The starting design is a 79-residue minibinder against a TonB family protein from Mucilaginibacter pallidiroseus. Its N-terminal strand pairs with a target strand, while a loop and two helices touch the surface on either side.

Target: MACLCGNIRIYNSMRNRICLAVFILLSFGLKAQHQIKQKPKVYFDDTEIYPKFPGGIGAFNQYIEQNLGWPEGKKSPGKVIVSFVIEKNGSVSHARIVKPFSAEYDVAVLKVIKNSPKWIPGFIVKSGSKMPIRKQFSVPIVFSN

Starting binder: SIHVFLFPGDPGEFDLGQYSEKELEELLEFLKKNRPEFYEKARKAFEEYKKNPEKYEEFERKFKEIMRKFWEEYILNDQ

Backbone model:
Amino acid sequence: MACLCGNIRIYNSMRNRICLAVFILLSFGLKAQHQIKQKPKVYFDDTEIYPKFPGGIGAFNQYIEQNLGWPEGKKSPGKVIVSFVIEKNGSVSHARIVKPFSAEYDVAVLKVIKNSPKWIPGFIVKSGSKMPIRKQFSVPIVFSN
Amino acid sequence: SIHVFLFPGDPGEFDLGQYSEKELEELLEFLKKNRPEFYEKARKAFEEYKKNPEKYEEFERKFKEIMRKFWEEYILNDQ
């Protein structure tokens, strides 16, 4: 589903891969080739790659779920939105609550975000070199039944 | 259960190319659970794209607009 018609900046040089993937899907319908991606890539100048939690978004979800829990056993549905920065070295900084839900949940959310392991730094390509970047994220943490 | 998804800090910064296919599936699942009307709009856009893969730029533009509206309503306005 990610960027199947080759055109512009999709994971930098993925345009060629997307055109090939679309052709293969139309001709053979093979998902295995689509699953083998993540090989080394050639990046165009000015391409930006965001920081990644180790193991990806799924691992981030698991980290939050395993380390946050339902504060004090309450099962109240709700939402807390936290903002934070991933620094050039991958550390988390500037964690703050953007949309509070309750003091108990908000404190728990800030704690789990501040205790995050280091992220894989993002970068931008300049003159063929990868230059680390800082990137701000917003995360809704939704408590539901 | 606890459900999260990682969004850019600015709604105009949503970049479809930053997500793998699996991550986009997780985004769609998040939308479906939290704002089903936005899930349906996103799903429809993907279906239209599958019919006309050469129109990726139109799809990307439409998807970013769906996400921008979702962001405003869900992150800023707390719908």
């Amino acid at each position: 589903m990610a960027c199947l018609c080759g055109n512009i900046r999709i994971y930098n040089s993925m345009r060629n891969r997307i055109c090939l993937a679309v052709f293969i899907l139309l001709s053979f319908g093979l998902k295995a080739q689509h699953q083998i991606k993540q090989k080394p890539k050639v990046y165009f100048d000015d391409t930006e790659i965001y920081p990644k939690f180790p193991g990806g978004i799924g691992a981030f979800n698991q980290y939050i779920e395993q380390n946050l829990g339902w504060p004090e056993g309450k099962k109240s549905p709700g939402k807390v939105i936290v903002s934070f920065v991933i620094e050039k070295n991958g550390s988390v900084s500037h964690a703050r609550i953007v949309k509070p839900f309750s003091a108990e949940y908000d404190v728990a959310v800030l704690k789990v975000i501040k205790n995050s392991p280091k992220w894989i730094p993002g970068f931008i390509v300049k003159s063929g070199s990868k230059m680390p970047i800082r990137k701000q994220f917003s995360v809704p943490i939704v408590f539901s039944n | 259960s606890i459900h999260v998804f990682l969004f850019p800090g600015d709604p105009g910064e949503f970049d479809l190319g930053q997500y793998s296919e699996k991550e986009l599936e997780e985004l769609l699942e998040f939308l479906k659970k939290n704002r089903p009307e936005f899930y349906e709009k996103a799903r429809k856009a993907f279906e239209e794209y599958k019919k006309n893969p050469e129109k990726y730029e139109e799809f990307e533009r439409k998807f970013k607009e769906i996400m921008r509206k979702f962001w405003e309503e869900y992150i800023l306005n707390d719908q």

All structures and binding outcomes here come from computation, not measurement.

Binder Ser1, His3, Phe7 and Gly9 make backbone hydrogen bonds along the target's Gln136–Ser144 stretch, and Ile2, Val4 and Leu6 face a hydrophobic patch beside it. The binder's loop reaches target Tyr50, and its C-terminal end lies near target Lys79, Ile81 and Lys99. Each round mutates the parent, meaning the best design so far.

## Round 1: L24M/P53V

Binder Leu24, in the first helix, and Pro53, in a loop, make no steady target contact. The predicted outcome for L24M/P53V, relative to the parent, is a large loss. No reliable pose emerges. Either mutation might disturb the binder's fold, but the contacts offer no explanation.

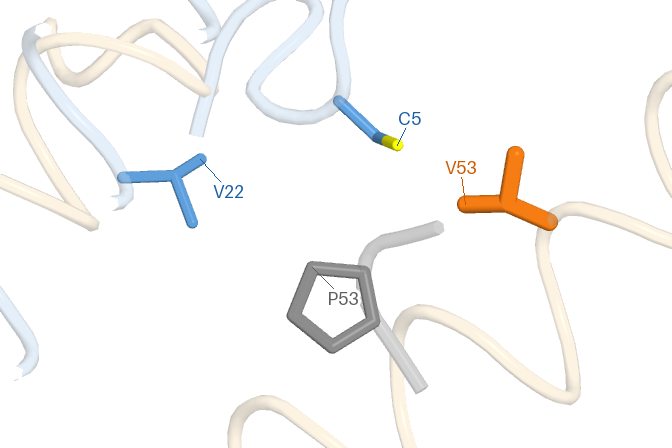
P53V overlaid on the parent's pose near target Cys5 and Val22, with the old side chain gray, the new one orange and target residues blue. Each close-up shows one of several predicted models, with close polar atoms joined by dashes; the discussion ignores those that don't recur across predictions.

## Round 2: I2D/F7W

Ile2 packs against target Glu65, Leu68, Gly69 and Phe143, while Phe7 pairs with target Ser138 and rests on Pro140. In the model, I2D/F7W appears to compromise binding severely, leaving its placement uncertain. Burying aspartate in a largely hydrophobic site is probably costly, though the bulkier tryptophan could also be responsible.

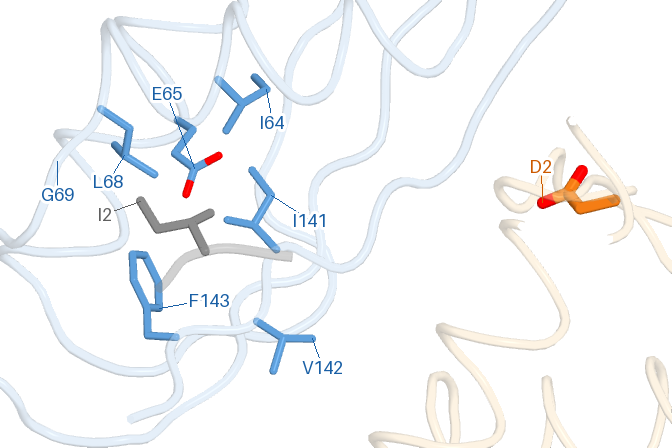
I2D overlaid on the parent's pose, with target Glu65, Leu68 and Phe143.

## Round 3: E13S/Q18E

In the binder's loop, Glu13 hydrogen-bonds through its backbone to target Tyr50. Gln18 packs on that tyrosine and hydrogen-bonds with target Glu48, Tyr50 and Lys52. It seems the E13S/Q18E variant binds far less strongly than the parent in the prediction, with no dependable pose. Glutamate cannot donate hydrogen bonds to backbone carbonyls as glutamine can, but E13S may contribute too.

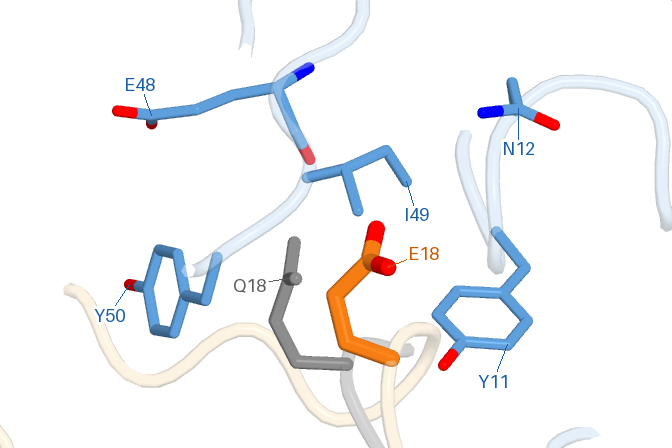
Q18E overlaid on the parent's pose, with target Glu48, Ile49 and Tyr50.

## Round 4: Y19P

Tyr19, in the same loop, lies against target Ile57. In this binder, Y19P sharply reduces predicted binding, and the model cannot place the variant with confidence. Proline removes the aromatic surface and restricts the backbone, either of which could unseat the loop.

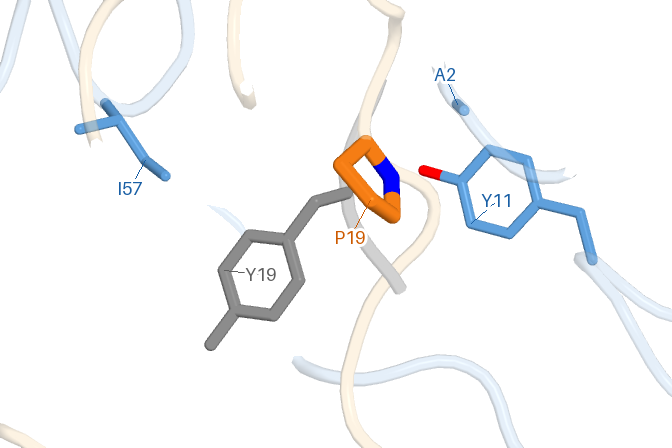
Y19P overlaid on the parent's pose, with target Ala2, Tyr11 and Ile57.

## Round 5: L28Y

Leu28 sits in the binder's first helix without a lasting target contact. The computed call on L28Y: far worse. No convincing complex forms, so the starting design remains the parent. Tyrosine may fit poorly among the binder's helices, though that is a guess.

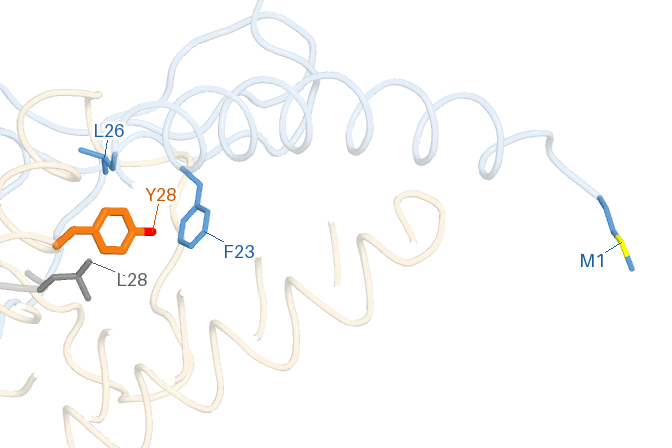
L28Y with target Met1, Phe23 and Leu26.

## Round 6: P11G

Pro11 lies in the loop after the binder's strand and has no steady hold on the target. With P11G in place, the binder is predicted to outperform the parent, and it becomes the new parent.

Gly11 only grazes target Ser138, but the pose shifts. The backbones of Ile2 and Val4 now hydrogen-bond to target Asn61, and Phe5 pairs with target Pro140. Phe5 leaves target Ile57, and the loop gives up hydrogen bonds to target Glu48 and Tyr50. Glycine's flexibility plausibly lets the strand settle more fully.

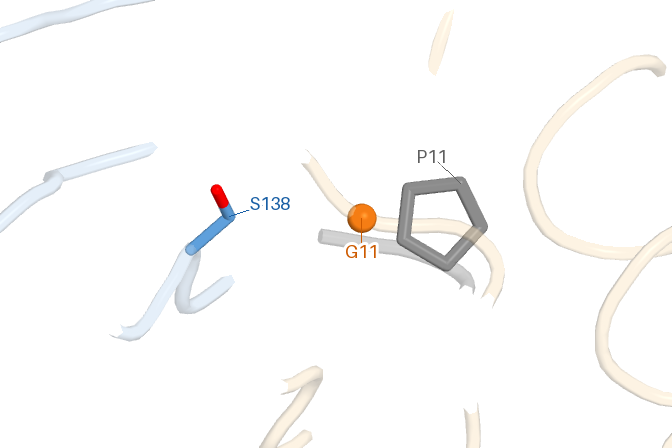
P11G near target Ser138, with the earlier binder laid onto the new pose.

## Round 7: L6F/L24K

Leu6 nestles among target Ile57, Phe60, Trp119 and Phe137, while Leu24 still has no steady partner. The modelled result for L6F/L24K is a loss against the parent.

Phe6 additionally reaches target Phe53 and Val139, but Phe5 loses its backbone bond to target Pro140, and Val4 leaves target Ile64. The ring may pry the strand out of position. Lys24 stays clear of the target, though it could affect the fold.

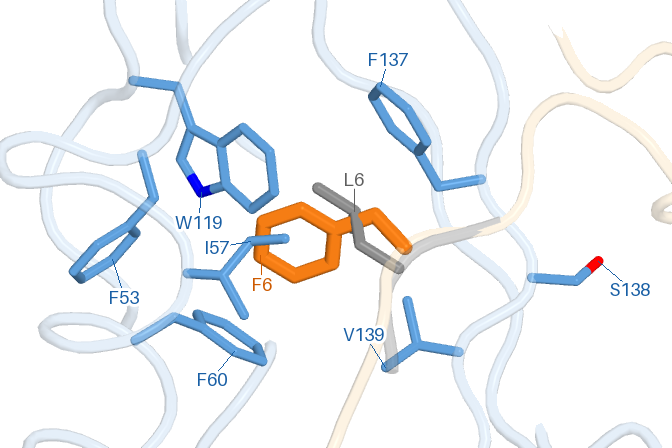
L6F among target Phe53, Ile57, Phe60, Trp119, Phe137 and Val139.

## Round 8: D10N

Asp10, just past the binder's strand, hydrogen-bonds to target Gln136. By the prediction, D10N appears to boost binding greatly, and it is carried forward. Asn10 keeps that bond, and Pro8 loses contact with target Phe137, so the contacts do not explain the gain. A neutral amide may be cheaper to shield from water than a carboxylate.

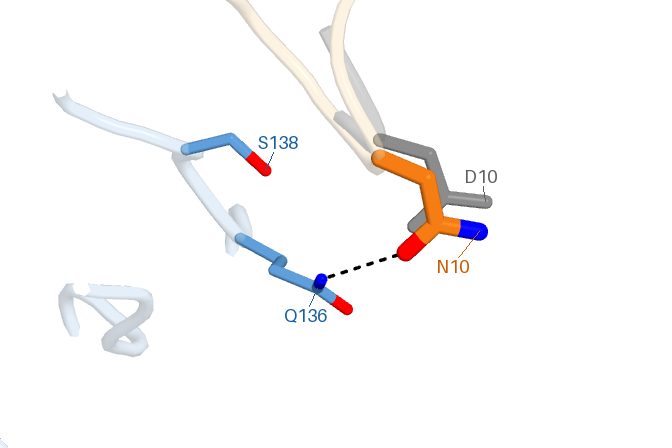
D10N beside target Gln136 and Ser138.

## Round 9: H3R

His3 pairs through its backbone with target Val142. The H3R variant seems, computationally, to bind less strongly than the parent. Arg3 keeps the pairing and Pro8 regains target Phe137, so no broken contact accounts for the drop. Added positive charge may be unwelcome on this lysine-rich target.

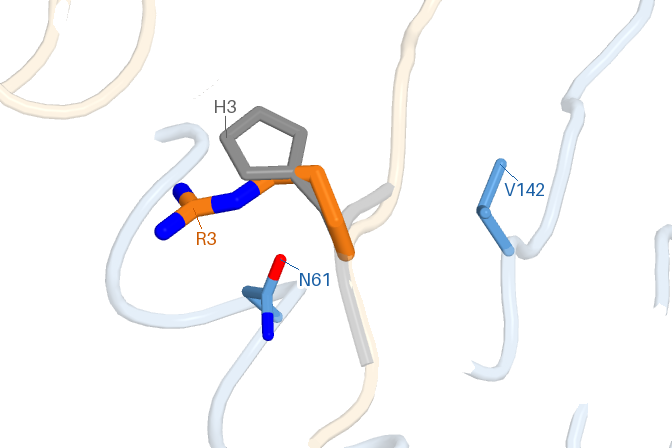
H3R with target Asn61 and Val142.

## Round 10: P8A/E23D

Pro8 ends the binder's strand against target Tyr50. Glu23, in the first helix, touches target Ile57 and Gly58 and hydrogen-bonds to the latter's backbone. Here P8A/E23D boosts predicted binding, and both mutations join the parent.

Ala8 stays on target Tyr50, while Asp23 keeps only Ile57. Binder Glu13 now packs on and hydrogen-bonds to Tyr50, and Gln18 packs on target Lys52, although Gly9 and Gly17 lose backbone bonds to target Ser138 and Lys52, respectively. The loop may seat better, but neither mutation can be credited alone.

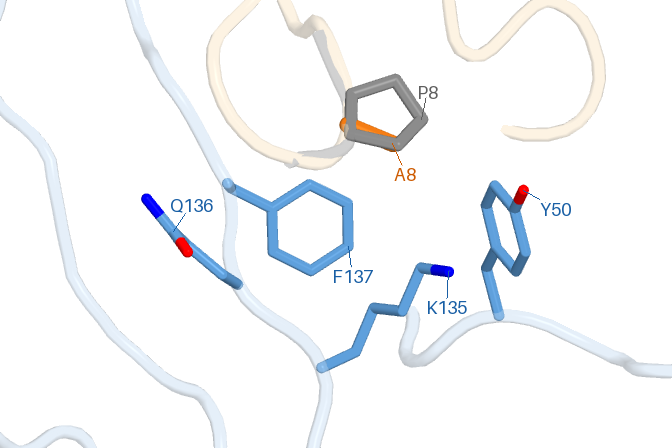
P8A with target Tyr50, Lys135, Gln136 and Phe137.

## Round 11: D23S

The newly installed Asp23 leans on target Ile57. The predicted call on D23S: no real difference, so aspartate stays. Ser23 hardly reaches Ile57, and binder Gln18 stops packing against it. Neither those contacts nor the charge at position 23 looks essential.

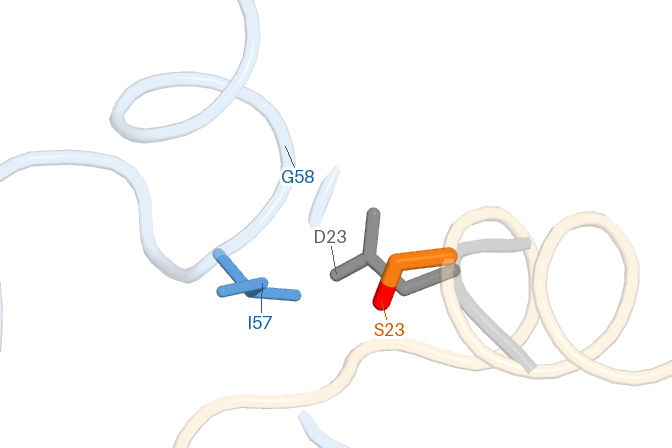
D23S near target Ile57 and Gly58.

## Round 12: W71M

Trp71, in the binder's third helix, covers target Ile81, Ser138 and Pro140. With W71M in place, the binder roughly matches the parent in the model and is not kept. Met71 loses Ser138 but retains Ile81 and Pro140, suggesting that a flexible hydrophobic side chain suffices.

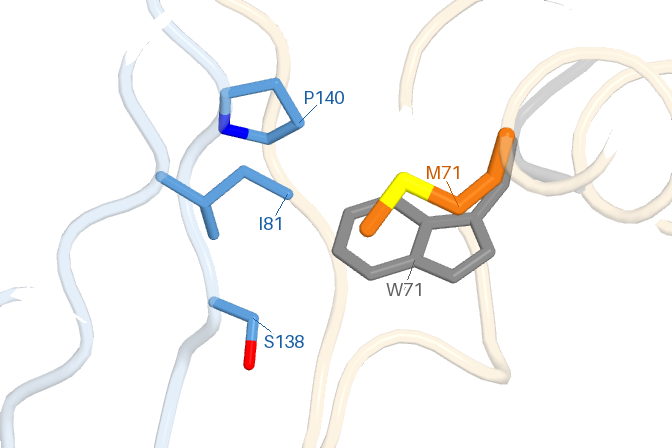
W71M against target Ile81, Ser138 and Pro140.

## Round 13: L76E

Leu76, further along that helix, just brushes target Ile81 and Lys99. The computed outcome for L76E is a wash, and the parent stands. The backbones of Glu76 and Ile75 hydrogen-bond to target Lys99, while Tyr74 stops packing on target Lys79. No new salt bridge forms, and these peripheral changes may cancel.

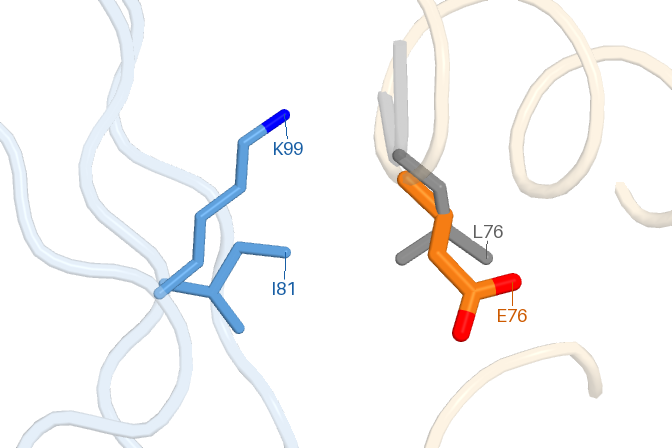
L76E near target Ile81 and Lys99.

## Round 14: F7V

Phe7 pairs with target Ser138 and lays its ring on Pro140. In the prediction, F7V appears to weaken binding drastically.

Val7 keeps the backbone bond but misses Pro140. Elsewhere, Ile2, Phe5 and Asp78 lose their respective contacts with target Asn61, Val142 and Lys99. Valine suits strands, yet the phenyl ring probably braces the wider interface. Tryptophan also fared badly here, though alongside I2D.

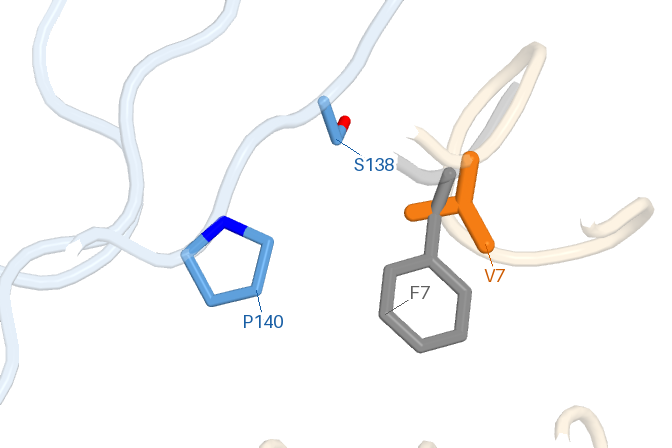
F7V with target Ser138 and Pro140.

## Round 15: V4I

Val4 packs among target Phe60, Asn61, Ile64 and Ile141, with a backbone hydrogen bond to Asn61. The V4I variant looks, in the model, to bind about as strongly as the parent, so valine stays. Ile4 keeps those contacts and, along with Leu6, reaches target Ile57, while Ile2 loses its bond to Asn61. The pocket apparently accepts an extra carbon without rewarding it.

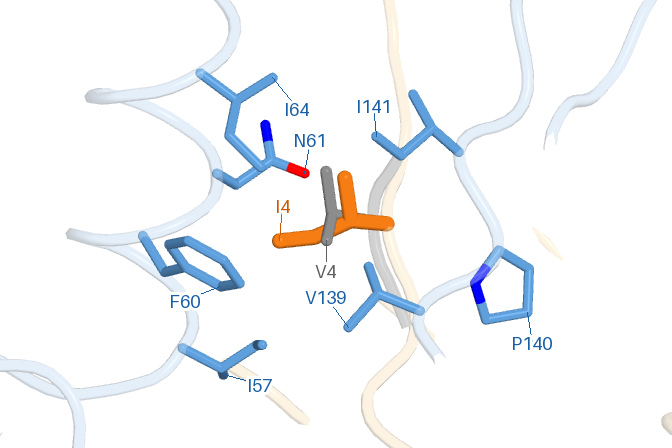
V4I among target Ile57, Phe60, Asn61, Ile64 and Ile141.

## Round 16: Q18G/D78N

Gln18 now hydrogen-bonds to the backbones of target Pro51, Phe53 and Ile57 and packs on Lys52 and Ile57. Asp78, in the binder's tail, forms a salt bridge with target Lys99. In this binder, Q18G/D78N leaves predicted binding essentially unchanged, and neither is adopted.

Gly18 only skims Ile57, and Asn78 hydrogen-bonds to Lys99. Leu6 trades target Phe137 for Ile57 and Phe60. Both original side chains seem dispensable at this stage, unless their effects offset.

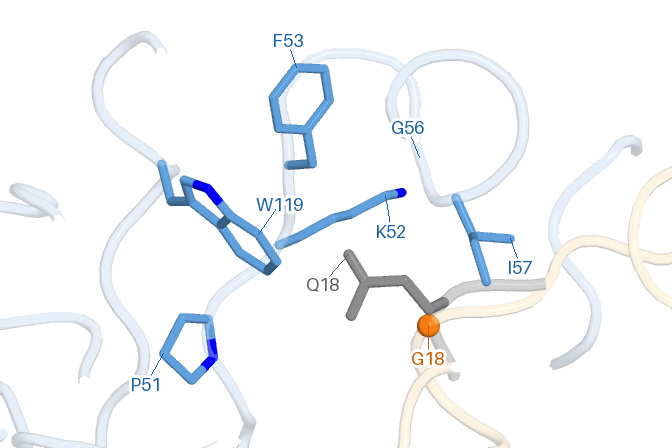
Q18G near target Pro51, Lys52, Phe53 and Ile57.

## Round 17: F5H/D78E

Phe5 pairs with target Pro140 and packs on Pro140 and Val142, while Asp78 holds target Lys99. The modelled call on F5H/D78E: worse.

His5 keeps Pro140 but loses Val142, and Glu78 scarcely touches Lys99. Binder Ile75 gains a backbone bond to that lysine. Since asparagine was tolerated at 78, the smaller, polar ring at 5 is a reasonable suspect, but the pair cannot be separated.

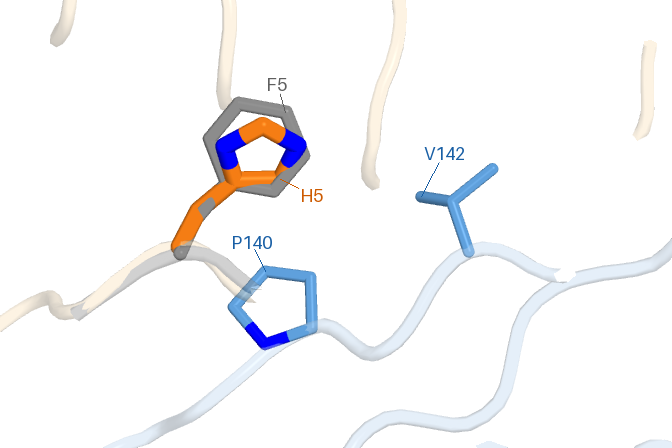
F5H against target Pro140 and Val142.

## Round 18: Q18K

Gln18 still lies along the target between Pro51 and Ile57. With Q18K in place, the binder is predicted to match the parent, which is retained. Lys18 instead hydrogen-bonds to the backbone of target Tyr50 and packs on Tyr50 and Lys52. As with glycine, this suggests the loop does not depend on glutamine's particular bonds.

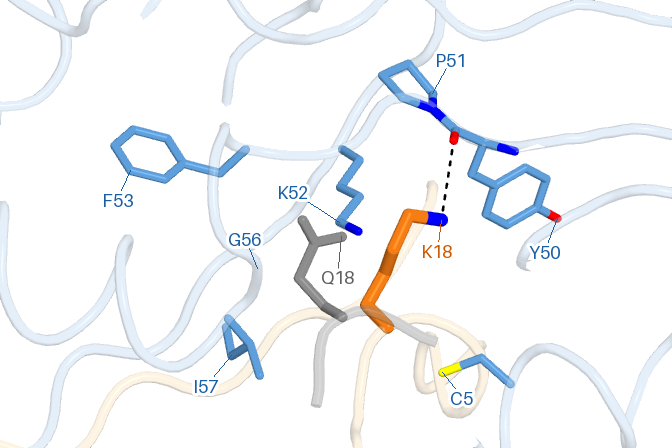
Q18K near target Tyr50, Pro51, Lys52 and Phe53.

## What this target wants

The best design carries P8A/D10N/P11G/E23D. It is predicted to bind far better than the start, with a confidently modelled interface.

Final binder: SIHVFLFAGNGGEFDLGQYSEKDLEELLEFLKKNRPEFYEKARKAFEEYKKNPEKYEEFERKFKEIMRKFWEEYILNDQ

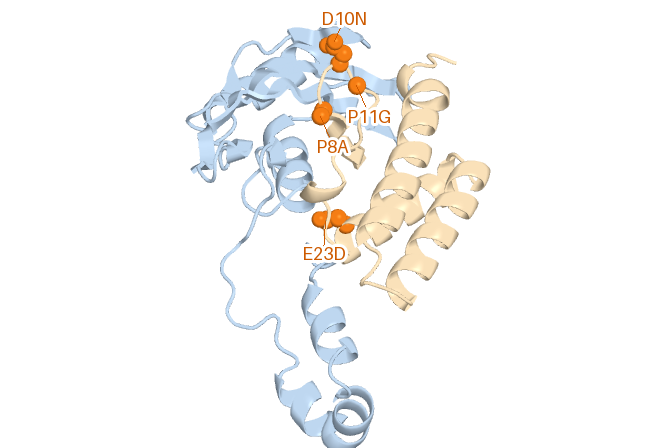
The final complex, with the target pale blue, the binder pale orange and the mutated side chains as orange spheres.

The predictions favor a binder strand paired along target Gln136–Ser144, with aliphatic side chains at binder positions 2, 4 and 6 facing the hydrophobic patch. Valine or isoleucine works at 4. Phenylalanine is favored at 7, over target Pro140, and more tentatively at 5. Just beyond the strand, neutral Asn10 and flexible Gly11 each help, while Ala8 and Asp23 are supported only as a pair.

Tyr19 against target Ile57 looks worth keeping, as does a hydrophobic residue at 71 over target Ile81 and Pro140. Binder positions 18, 23, 76 and 78 allow some latitude.

The predictions argue against valine at 7, arginine at 3, proline at 19 and tyrosine at 28, even though that last position has no steady target contact. Acids at 2 or 18, phenylalanine at 6 and replacements of Leu24 or Pro53 are also suspect, though each was tried only with another mutation.